The target was the flagellar protein FliT from Tissierellia. Its binding site lay along a set of helices that present both hydrophobic and polar side chains, and the starting design was an 82-residue minibinder that laid two helices of its own against them. All structures and effects on binding described here were computed, and none has been tested by experiment.

Target sequence: MDANLNYEELLEQRSKSVDNILNNLKSWDGELDSGLEIIGLNQEEIDKIDTLNLQLSRFPHAQNEEYIETIKEIIKEQKKFQDTIKKQKEFLIESMQQLNKKDKVIKNYIHTSKNSLFIDKDVK

Starting binder: QDYLRELIREYRQAVAIAREVGRLIARNEREHPDEDDDEAAELRARLRILLAAFVALVRQFRRLFRLYARDEFDELLDDDDD

Modelled complex:
């Protein structure tokens, strides 16, 4: 738990993990699959920060302005990341709507064709 | 205080988006129950990746909120000493 790590070492490890999160978000290439990987990497870094914060809780004033400002920057970058992924949602919604329109036309054609022998359901 | 309210609003929006994506997957499955529609199956696969991303974002946003909001409260308490 806190075996041999002193206050300065705990702060340095937390600062490294916070920086890793920020860099991972800034390095994103805009693709959905790589975005999911970045989220996974950042989840691991947040796990480290949670553990470090628990260890740091025995020290007064362990939370400092540099840490808070970097967390704010991370939240800002995650909002940009989320907004970009939201555009992918809108694209998929549009694609689904076009598919449903296409299926409705095909189903209506097949129904009409059953009455007109265009599609031979029983033999051909 | 105002930033905390902004964080809560962003969290709620992310939850709403995740719920919407889940409903889109369920809708796709109801409208295309057969796996022989390659186009519908591909859209469902992309929707599942998107759902995984938004679920993960909701969890990470909540965790980032806890990292920030806890320190925000401590900072406000220090200001009261002035």
């Amino acid at each position: 738990m806190d075996a041999n790590l002193n206050y300065e070492e705990l702060l340095e490890q937390r600062s490294k993990s916070v920086d890793n999160i920020l860099n991972n978000l800034k390095s994103w290439d805009g693709e959905l699959d790589s975005g999911l990987e970045i989220i996974g990497l950042n989840q691991e870094e947040i796990d480290k920060i949670d553990t470090l914060n628990l260890q740091l809780s025995r020290f007064p004033h362990a939370q400092n302005e540099e840490y808070i400002e970097t967390i704010k920057e991370i939240i800002k970058e995650q909002k940009k990341f989320q907004d970009t992924i939201k555009k992918q949602k809108e694209f998929l919604i549009e694609s689904m709507q076009q598919l449903n329109k296409k299926d409705k036309v095909i189903k209506n054609y097949i129904h009409t064709s059953k009455n007109s022998l265009f599609i031979d359901k029983d033999v051909k | 205080q105002d930033y905390l309210r902004e964080l809560i609003r962003e969290y709620r929006q992310a939850v709403a988006i995740a719920r919407e994506v889940g409903r889109l997957i369920a809708r796709n499955e109801r409208e295309h129950p057969d796996e022989d529609d390659d186009e519908a199956a591909e859209l469902r696969a992309r929707l599942r990746i998107l759902l995984a991303a938004f679920v993960a974002l909701v969890r990470q946003f909540r965790r980032l909120f806890r990292l920030y909001a806890r320190d925000e409260f401590d900072e406000l308490l220090d200001d009261d000493d002035d």

Each trial made one or more substitutions in the reference, meaning the best binder so far, and was compared with it. The starting design was the first reference.

In the first trial, Leu64→Ile appeared to leave the modeled binder no better or worse at binding the target. This position on the binder's second helix packed against the target's Ile46, Ile74, Ile75 and Gln78 with either side chain. Isoleucine has the volume of leucine but branches closer to the backbone, a difference this patch seemed to tolerate. Leucine stayed.

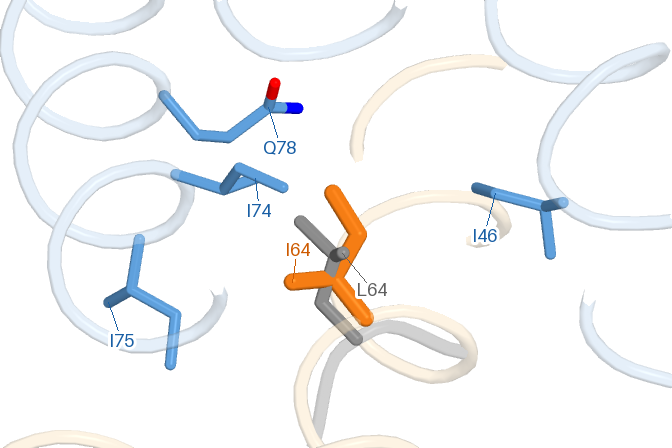
Leu64→Ile beside the target's Ile46, Ile74, Ile75 and Gln78, with the old side chain gray, the new one orange and target residues blue. These views use one predicted model apiece and draw its polar contacts as dashes; the text follows the consensus of the predictions, so the two can differ.

According to the prediction, Ala53→Ile made the binder better at holding the target. The small alanine, midway along the second helix, had only grazed the target's Leu32, Leu36 and Ile39. Isoleucine packed against them and reached the target's Ile85 too, probably filling a hydrophobic gap. This design became the reference.

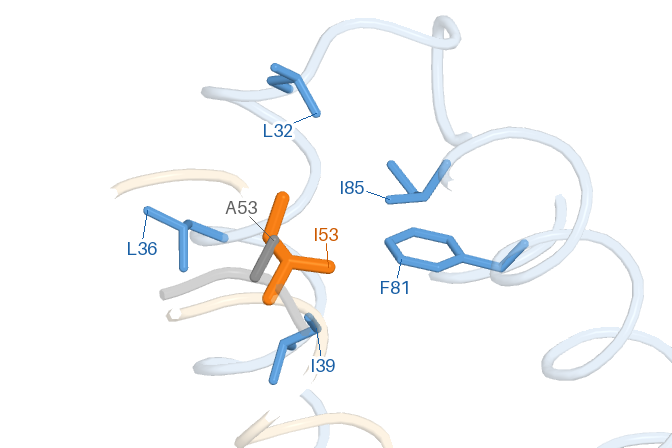
Ala53→Ile among the target's Leu32, Leu36, Ile39, Phe81 and Ile85.

Under Gln60→Phe, predicted affinity went down. The glutamine, farther along the same helix, had packed on the target's Ile39 and hydrogen-bonded to its backbone. The ring lay against the target's Asn42, Ile46 and Gln78 instead, while the binder's Leu57 and Leu64 lost some packing. In this setting, the new contacts apparently did not repay those losses, and the substitution was set aside.

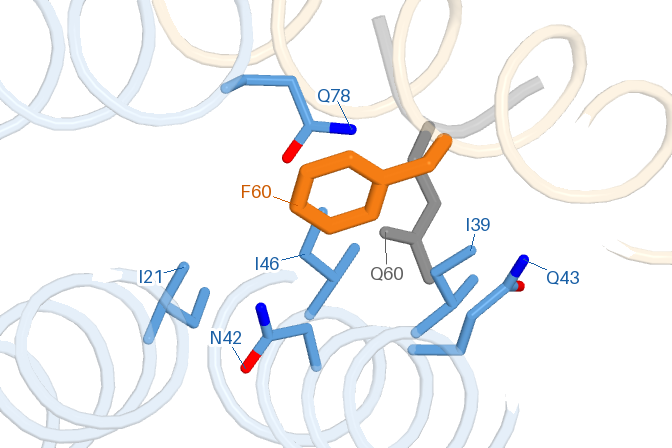
Gln60→Phe with the target's Ile21, Ile39, Asn42, Gln43, Ile46 and Gln78.

When Glu20→Ile + Glu31→Lys + Glu39→Asn + Leu50→Phe were made together, computed binding stayed put. Replacing the binder's Glu20 and Glu39 removed salt bridges to the target's Lys89 and Lys102. In exchange, the new Lys31 hydrogen-bonded to the backbone of the target's Asn100, and Phe50 traded the target's Leu92 for Lys86 and Ile93. Gains and losses may have canceled, and the reference was kept.

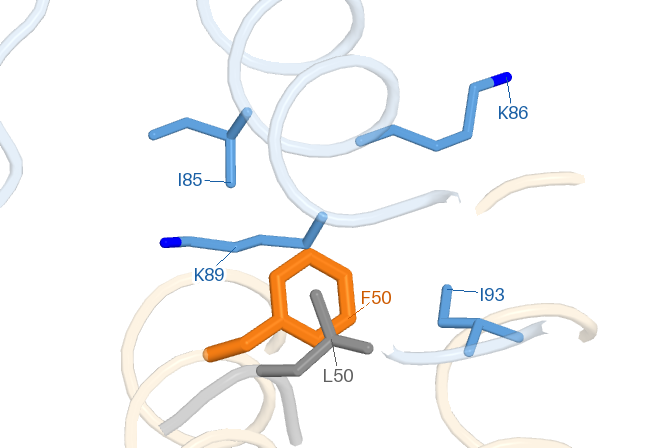
Leu50→Phe near the target's Ile85, Lys86, Lys89 and Ile93, with the old binder laid onto the new pose.

Grafting Arg46→Thr + Leu47→Lys + Gln60→Arg + Tyr68→His onto the reference greatly loosened its predicted grip. The binder's Arg46 and Leu47 had packed on the target's Leu92, Gln60 on its Ile39, and Tyr68 on its Ile68 and Lys72. Disturbing so much of the second helix may have been too costly, but the variant could not be placed reliably on the target, so contacts offered no explanation. The set was discarded.

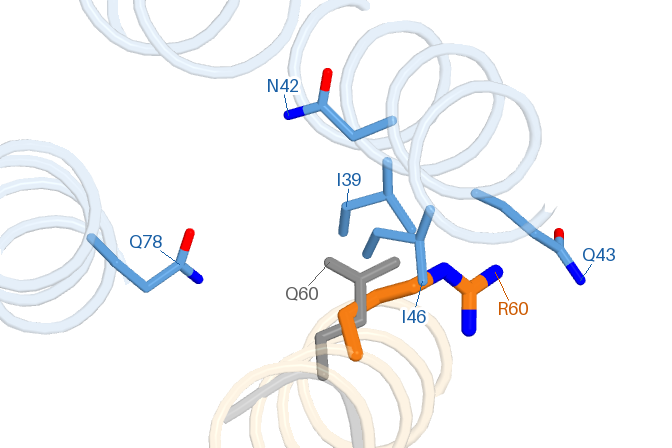
Gln60→Arg with the target's Ile39, Asn42, Gln43, Ile46 and Gln78.

In the model, Leu7→Gln + Glu20→Met + Ile49→Val + Tyr68→Ser appeared to leave the binder worse at binding. The polar Gln7 gave up leucine's packing on the target's Ile75, and Met20 could not keep the salt bridge to its Lys89. Val49 still met the target's Leu32, while the small Ser68 touched its Ile71 in place of Ile68 and Lys72. Any of these changes could have contributed, and none was kept.

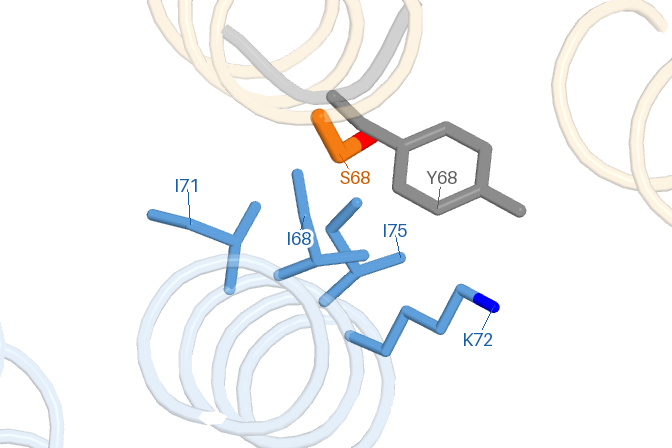
Tyr68→Ser near the target's Ile68, Ile71, Lys72 and Ile75.

The prediction for Leu57→Arg was a binder worse at holding the target. Leucine had sat in the middle of the interface against the target's Ile39, Gln78, Phe81 and Gln82. Arginine hydrogen-bonded to the glutamines but left Ile39 and Phe81. Those bonds probably could not make up for the lost hydrophobic packing, since polar groups must shed water to pair up. Leucine stayed.

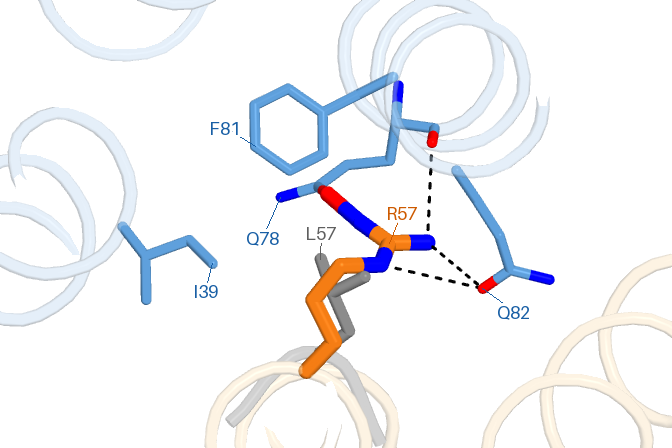
Leu57→Arg among the target's Ile39, Gln78, Phe81 and Gln82.

Under Phe54→Met, predicted affinity went up. Methionine kept this second-helix position against the target's Gln82 and Ile85 but no longer reached its Lys86. Nearby, the binder's Leu50 gained packing on the target's Gln88, and Ile53 on its Gly35. A slimmer, more flexible side chain may have let the helix settle more closely. This design became the reference.

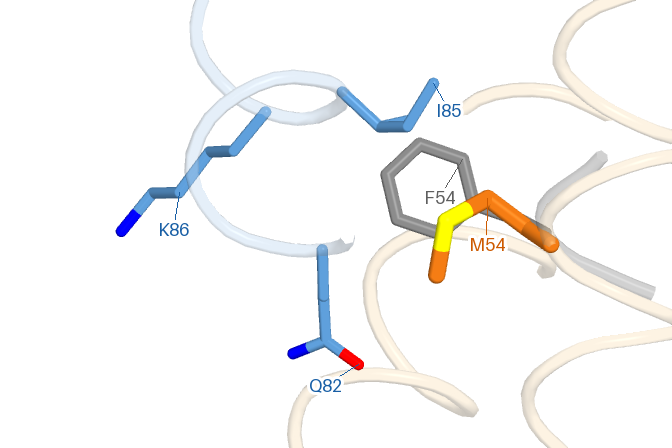
Phe54→Met beside the target's Gln82, Ile85 and Lys86.

With Glu10→Leu + Gln13→Glu + Leu43→Lys + Gln60→Phe in place, computed binding went up. On the binder's first helix, Leu10 gave up a salt bridge to the target's Lys79 but still packed on it. Glu13 kept a hydrogen bond to the target's Gln82 and added a salt bridge to its Lys86, despite the like charge of its Asp83 nearby.

On the second helix, Lys43 lay along the target's Leu92, Ser95, Met96 and Leu99 and hydrogen-bonded to Ser95, showing how lysine's long stem can serve as a packing surface. Phe60 covered the target's Asn42, Gln43, Ile46 and Gln78. That substitution had been unfavorable alone on an earlier reference, so either its context mattered or the others outweighed it. The whole set was carried into the new reference.

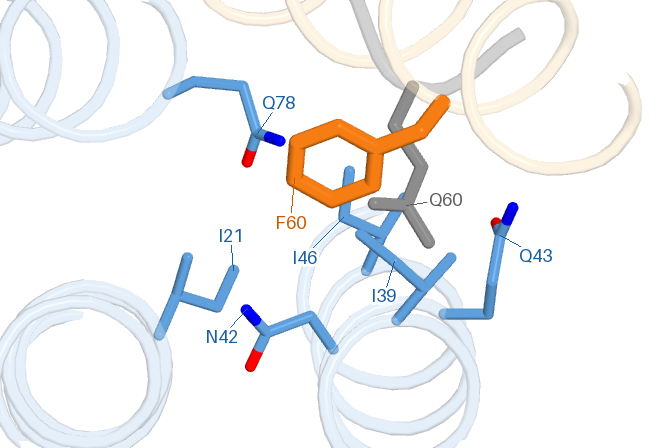
Gln60→Phe with the target's Ile21, Ile39, Asn42, Gln43, Ile46 and Gln78.

Introducing Glu13→Leu into the reference loosened its predicted grip. Leucine only brushed the target's Gln82 and Lys86, with which glutamate had formed its hydrogen bond and salt bridge. These polar bonds were evidently worth more than relief from the target's Asp83, and glutamate stayed.

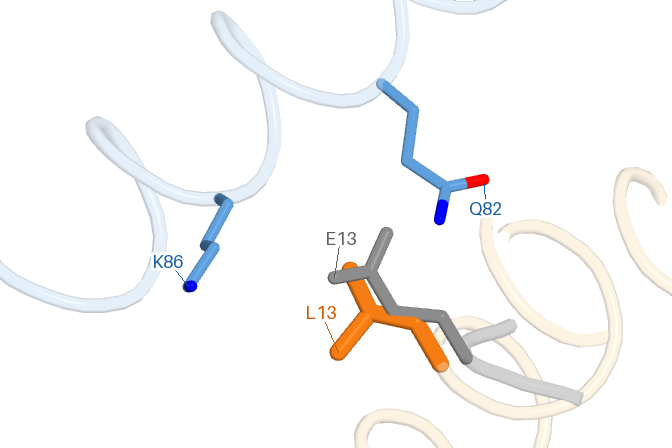
Glu13→Leu beside the target's Gln82 and Lys86.

In the model, Glu39→Arg appeared to leave binding no better or worse. Both side chains, near the start of the binder's second helix, packed on the target's Leu99. Arginine also brought a positive charge close to the target's Lys102, with little apparent cost, perhaps because water screened it. The reference was unchanged.

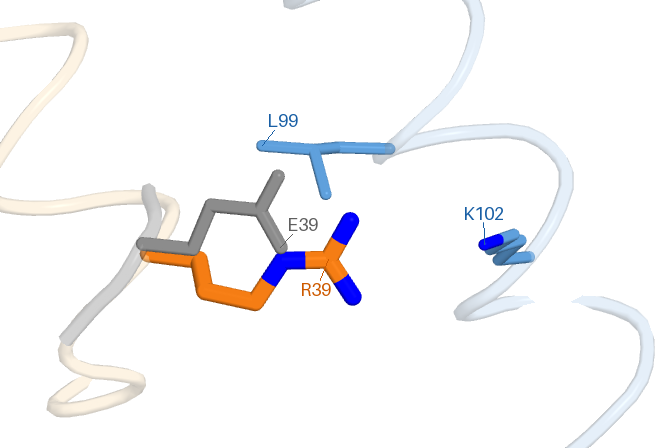
Glu39→Arg near the target's Leu99 and Lys102.

According to the prediction, Leu10→Ile made the binder worse at holding the target. Isoleucine kept the packing on the target's Lys79 and a backbone hydrogen bond to its Gln82, so its own contacts did not explain the result. The binder's Tyr3, Glu6 and Met54 lost packing, however, suggesting that branching near the backbone shifted the helix. Leucine was retained.

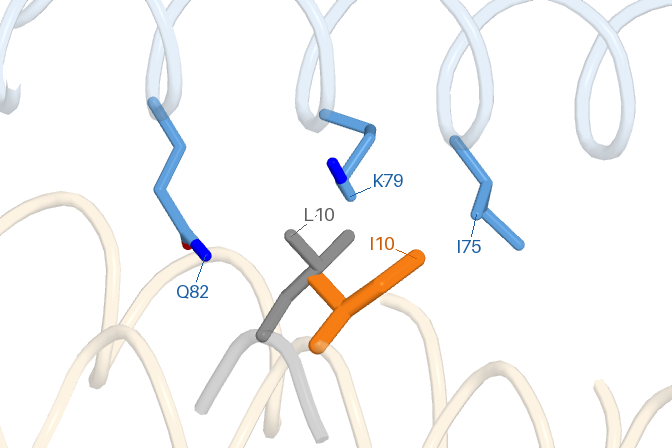
Leu10→Ile with the target's Ile75, Lys79 and Gln82.

Under Lys43→Met + Leu57→Val + Phe60→Tyr + Arg63→Met, predicted affinity fell. Met43 lost the hydrogen bond to the target's Ser95 and the packing on its Leu92. The shorter Val57 no longer reached the target's Phe81, and Tyr60 lost touch with its Gln43. The uncharged Met63 gave up salt bridges to the target's Asp47 and Asp50. With losses at every position, no single cause stood out, and the set was dropped.

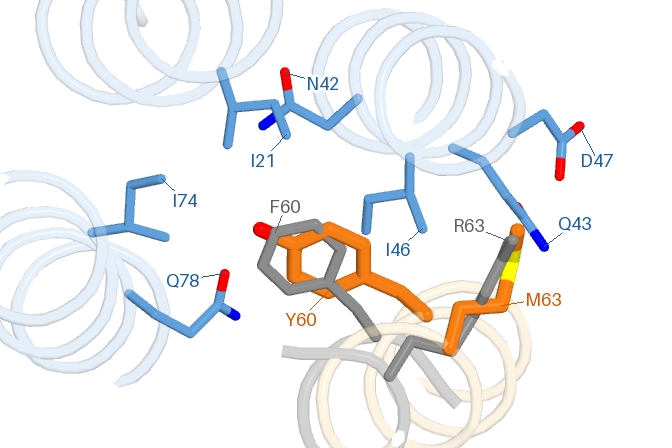
Phe60→Tyr + Arg63→Met among the target's Ile21, Asn42, Gln43, Ile46, Asp47, Ile74 and Gln78.

When Glu6→Met was made, computed binding held steady. Glutamate, early in the binder's first helix, had packed on the target's Lys79, and methionine reached its Ile75 as well. Extra hydrophobic contact at this end of the interface seemed to be worth little, and the reference stood.

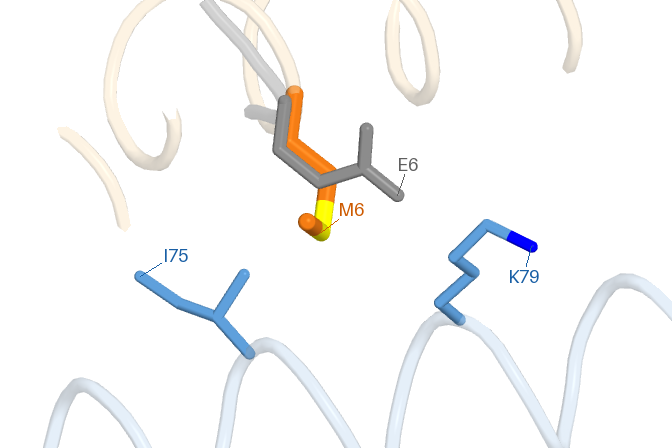
Glu6→Met beside the target's Ile75 and Lys79.

Grafting His32→Leu + Ala52→Leu + Arg63→His + Leu64→Ile onto the reference sharply loosened its predicted grip. His63 kept a hydrogen bond to the target's Gln43 and packing on its Ile46, but lost the salt bridges to its Asp47 and Asp50. The binder's Leu52 barely met the target's Leu36, Ile64 only skimmed its Ile74 and Ile75, and the new leucine in the loop found no lasting contact. Ile64 had been tolerated alone earlier, which pointed toward the other substitutions or their combination. None was kept.

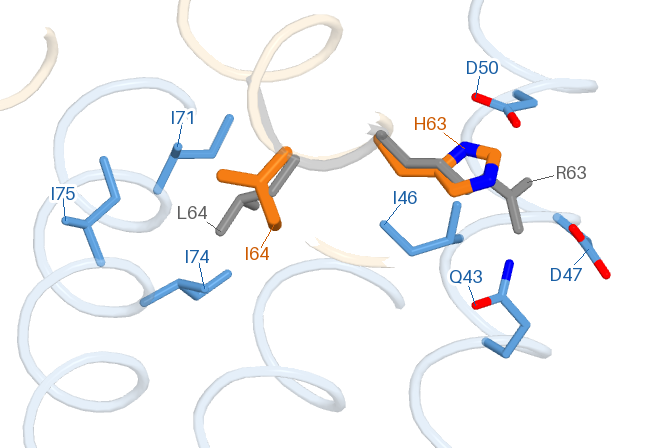
Arg63→His + Leu64→Ile with the target's Gln43, Ile46, Asp47, Asp50, Ile71, Ile74 and Ile75.

In the model, His32→Tyr appeared to make the binder neither better nor worse at binding. Histidine, in the loop between the binder's helices, had lightly touched the target's Asn100, Asp103 and Lys107. Tyrosine packed on Asn100 and hydrogen-bonded to it, but such a bond at the rim probably competed with water. Histidine stayed.

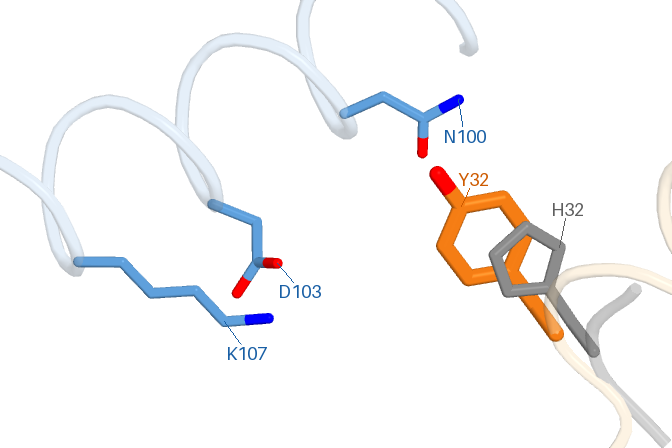
His32→Tyr near the target's Asn100, Asp103 and Lys107.

By the prediction, Glu6→Asp left the binder's hold about the same. The shorter aspartate lost the packing on the target's Lys79 and only grazed its Ile75. Together with the methionine result, this suggested that little depended on this side chain. The reference was kept.

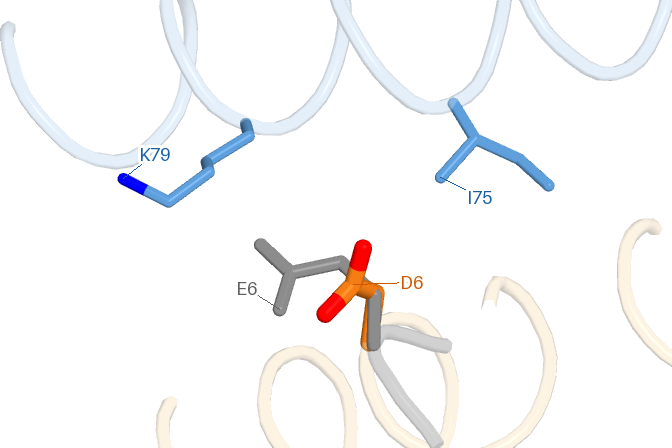
Glu6→Asp beside the target's Ile75 and Lys79.

Under Leu7→Tyr + Phe60→His + Arg63→Lys + Leu67→Tyr, predicted affinity went down. Tyr7 still packed on the target's Ile75. His60 hydrogen-bonded to the target's Gln43 but left its Asn42 and Gln78, and Lys63 paired with its Asp47 but not Asp50. The binder's Tyr67 moved off the target's Ile46 and Ile49 onto its Asn53 and Leu54. This end of the second helix probably fitted less well overall, and the set was rejected.

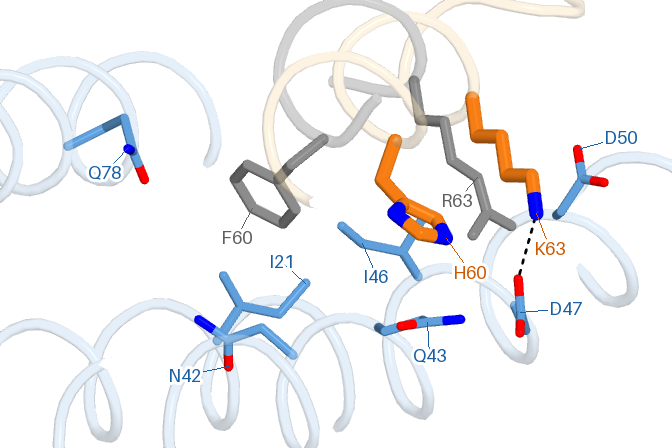
Phe60→His + Arg63→Lys among the target's Ile21, Asn42, Gln43, Ile46, Asp47, Asp50 and Gln78.

With Arg46→Phe, computed binding went down. The binder's arginine had stretched between the target's Leu32 and Leu92, whereas the ring reached only Leu92. The binder's Leu50 also came away from the target's Leu32 and Ile85. Length and flexibility seemed to matter more here than hydrophobicity, and arginine stayed.

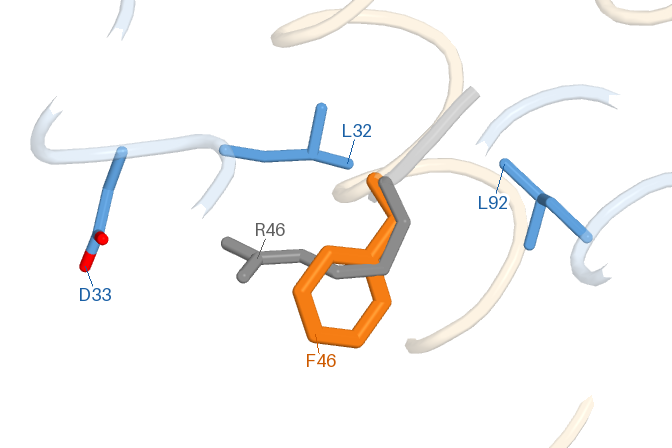
Arg46→Phe near the target's Leu32, Asp33 and Leu92.

The best design overall carried Glu10→Leu + Gln13→Glu + Leu43→Lys + Ala53→Ile + Phe54→Met + Gln60→Phe. It was predicted to bind far better than the starting design, with a confidently modeled interface.

Final binder: QDYLRELIRLYREAVAIAREVGRLIARNEREHPDEDDDEAAEKRARLRILLAIMVALVRFFRRLFRLYARDEFDELLDDDDD

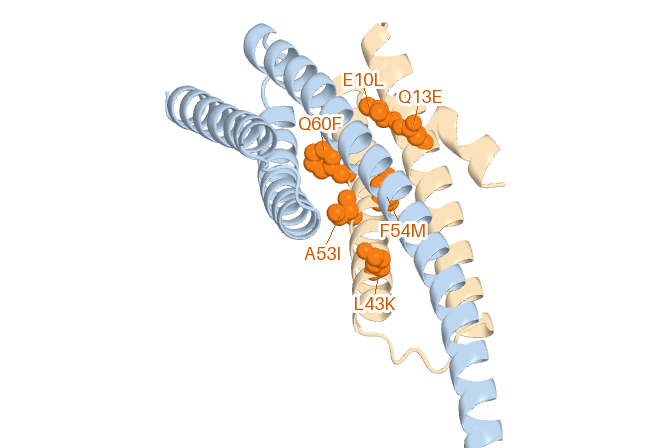
The final complex, with the target pale blue, the binder pale orange and the side chains that differ from the start as orange spheres.

For this target, the predictions favored a well-fitted hydrophobic center on the binder's second helix. That meant isoleucine at position 53 against the target's Leu32, Leu36 and Ile85, flexible methionine at 54, and leucine at 57 against its Ile39 and Phe81. Around the center, they favored leucine over isoleucine at binder position 10, glutamate at 13 facing the target's Gln82 and Lys86, and a long arginine at 46. Arginine at 63, paired with the target's Asp47 and Asp50, also looked worth keeping, although it was replaced only in groups. Lysine at 43 and phenylalanine at 60 were supported only in combination.

The changes to avoid, by the same predictions, were a charge at binder position 57, a hydrophobic replacement for Glu13, and a rigid ring at 46. Positions 6, 32 and 39 tolerated the single substitutions tried but gained nothing from them. Added contacts appeared most useful where they filled the hydrophobic center without displacing neighboring side chains.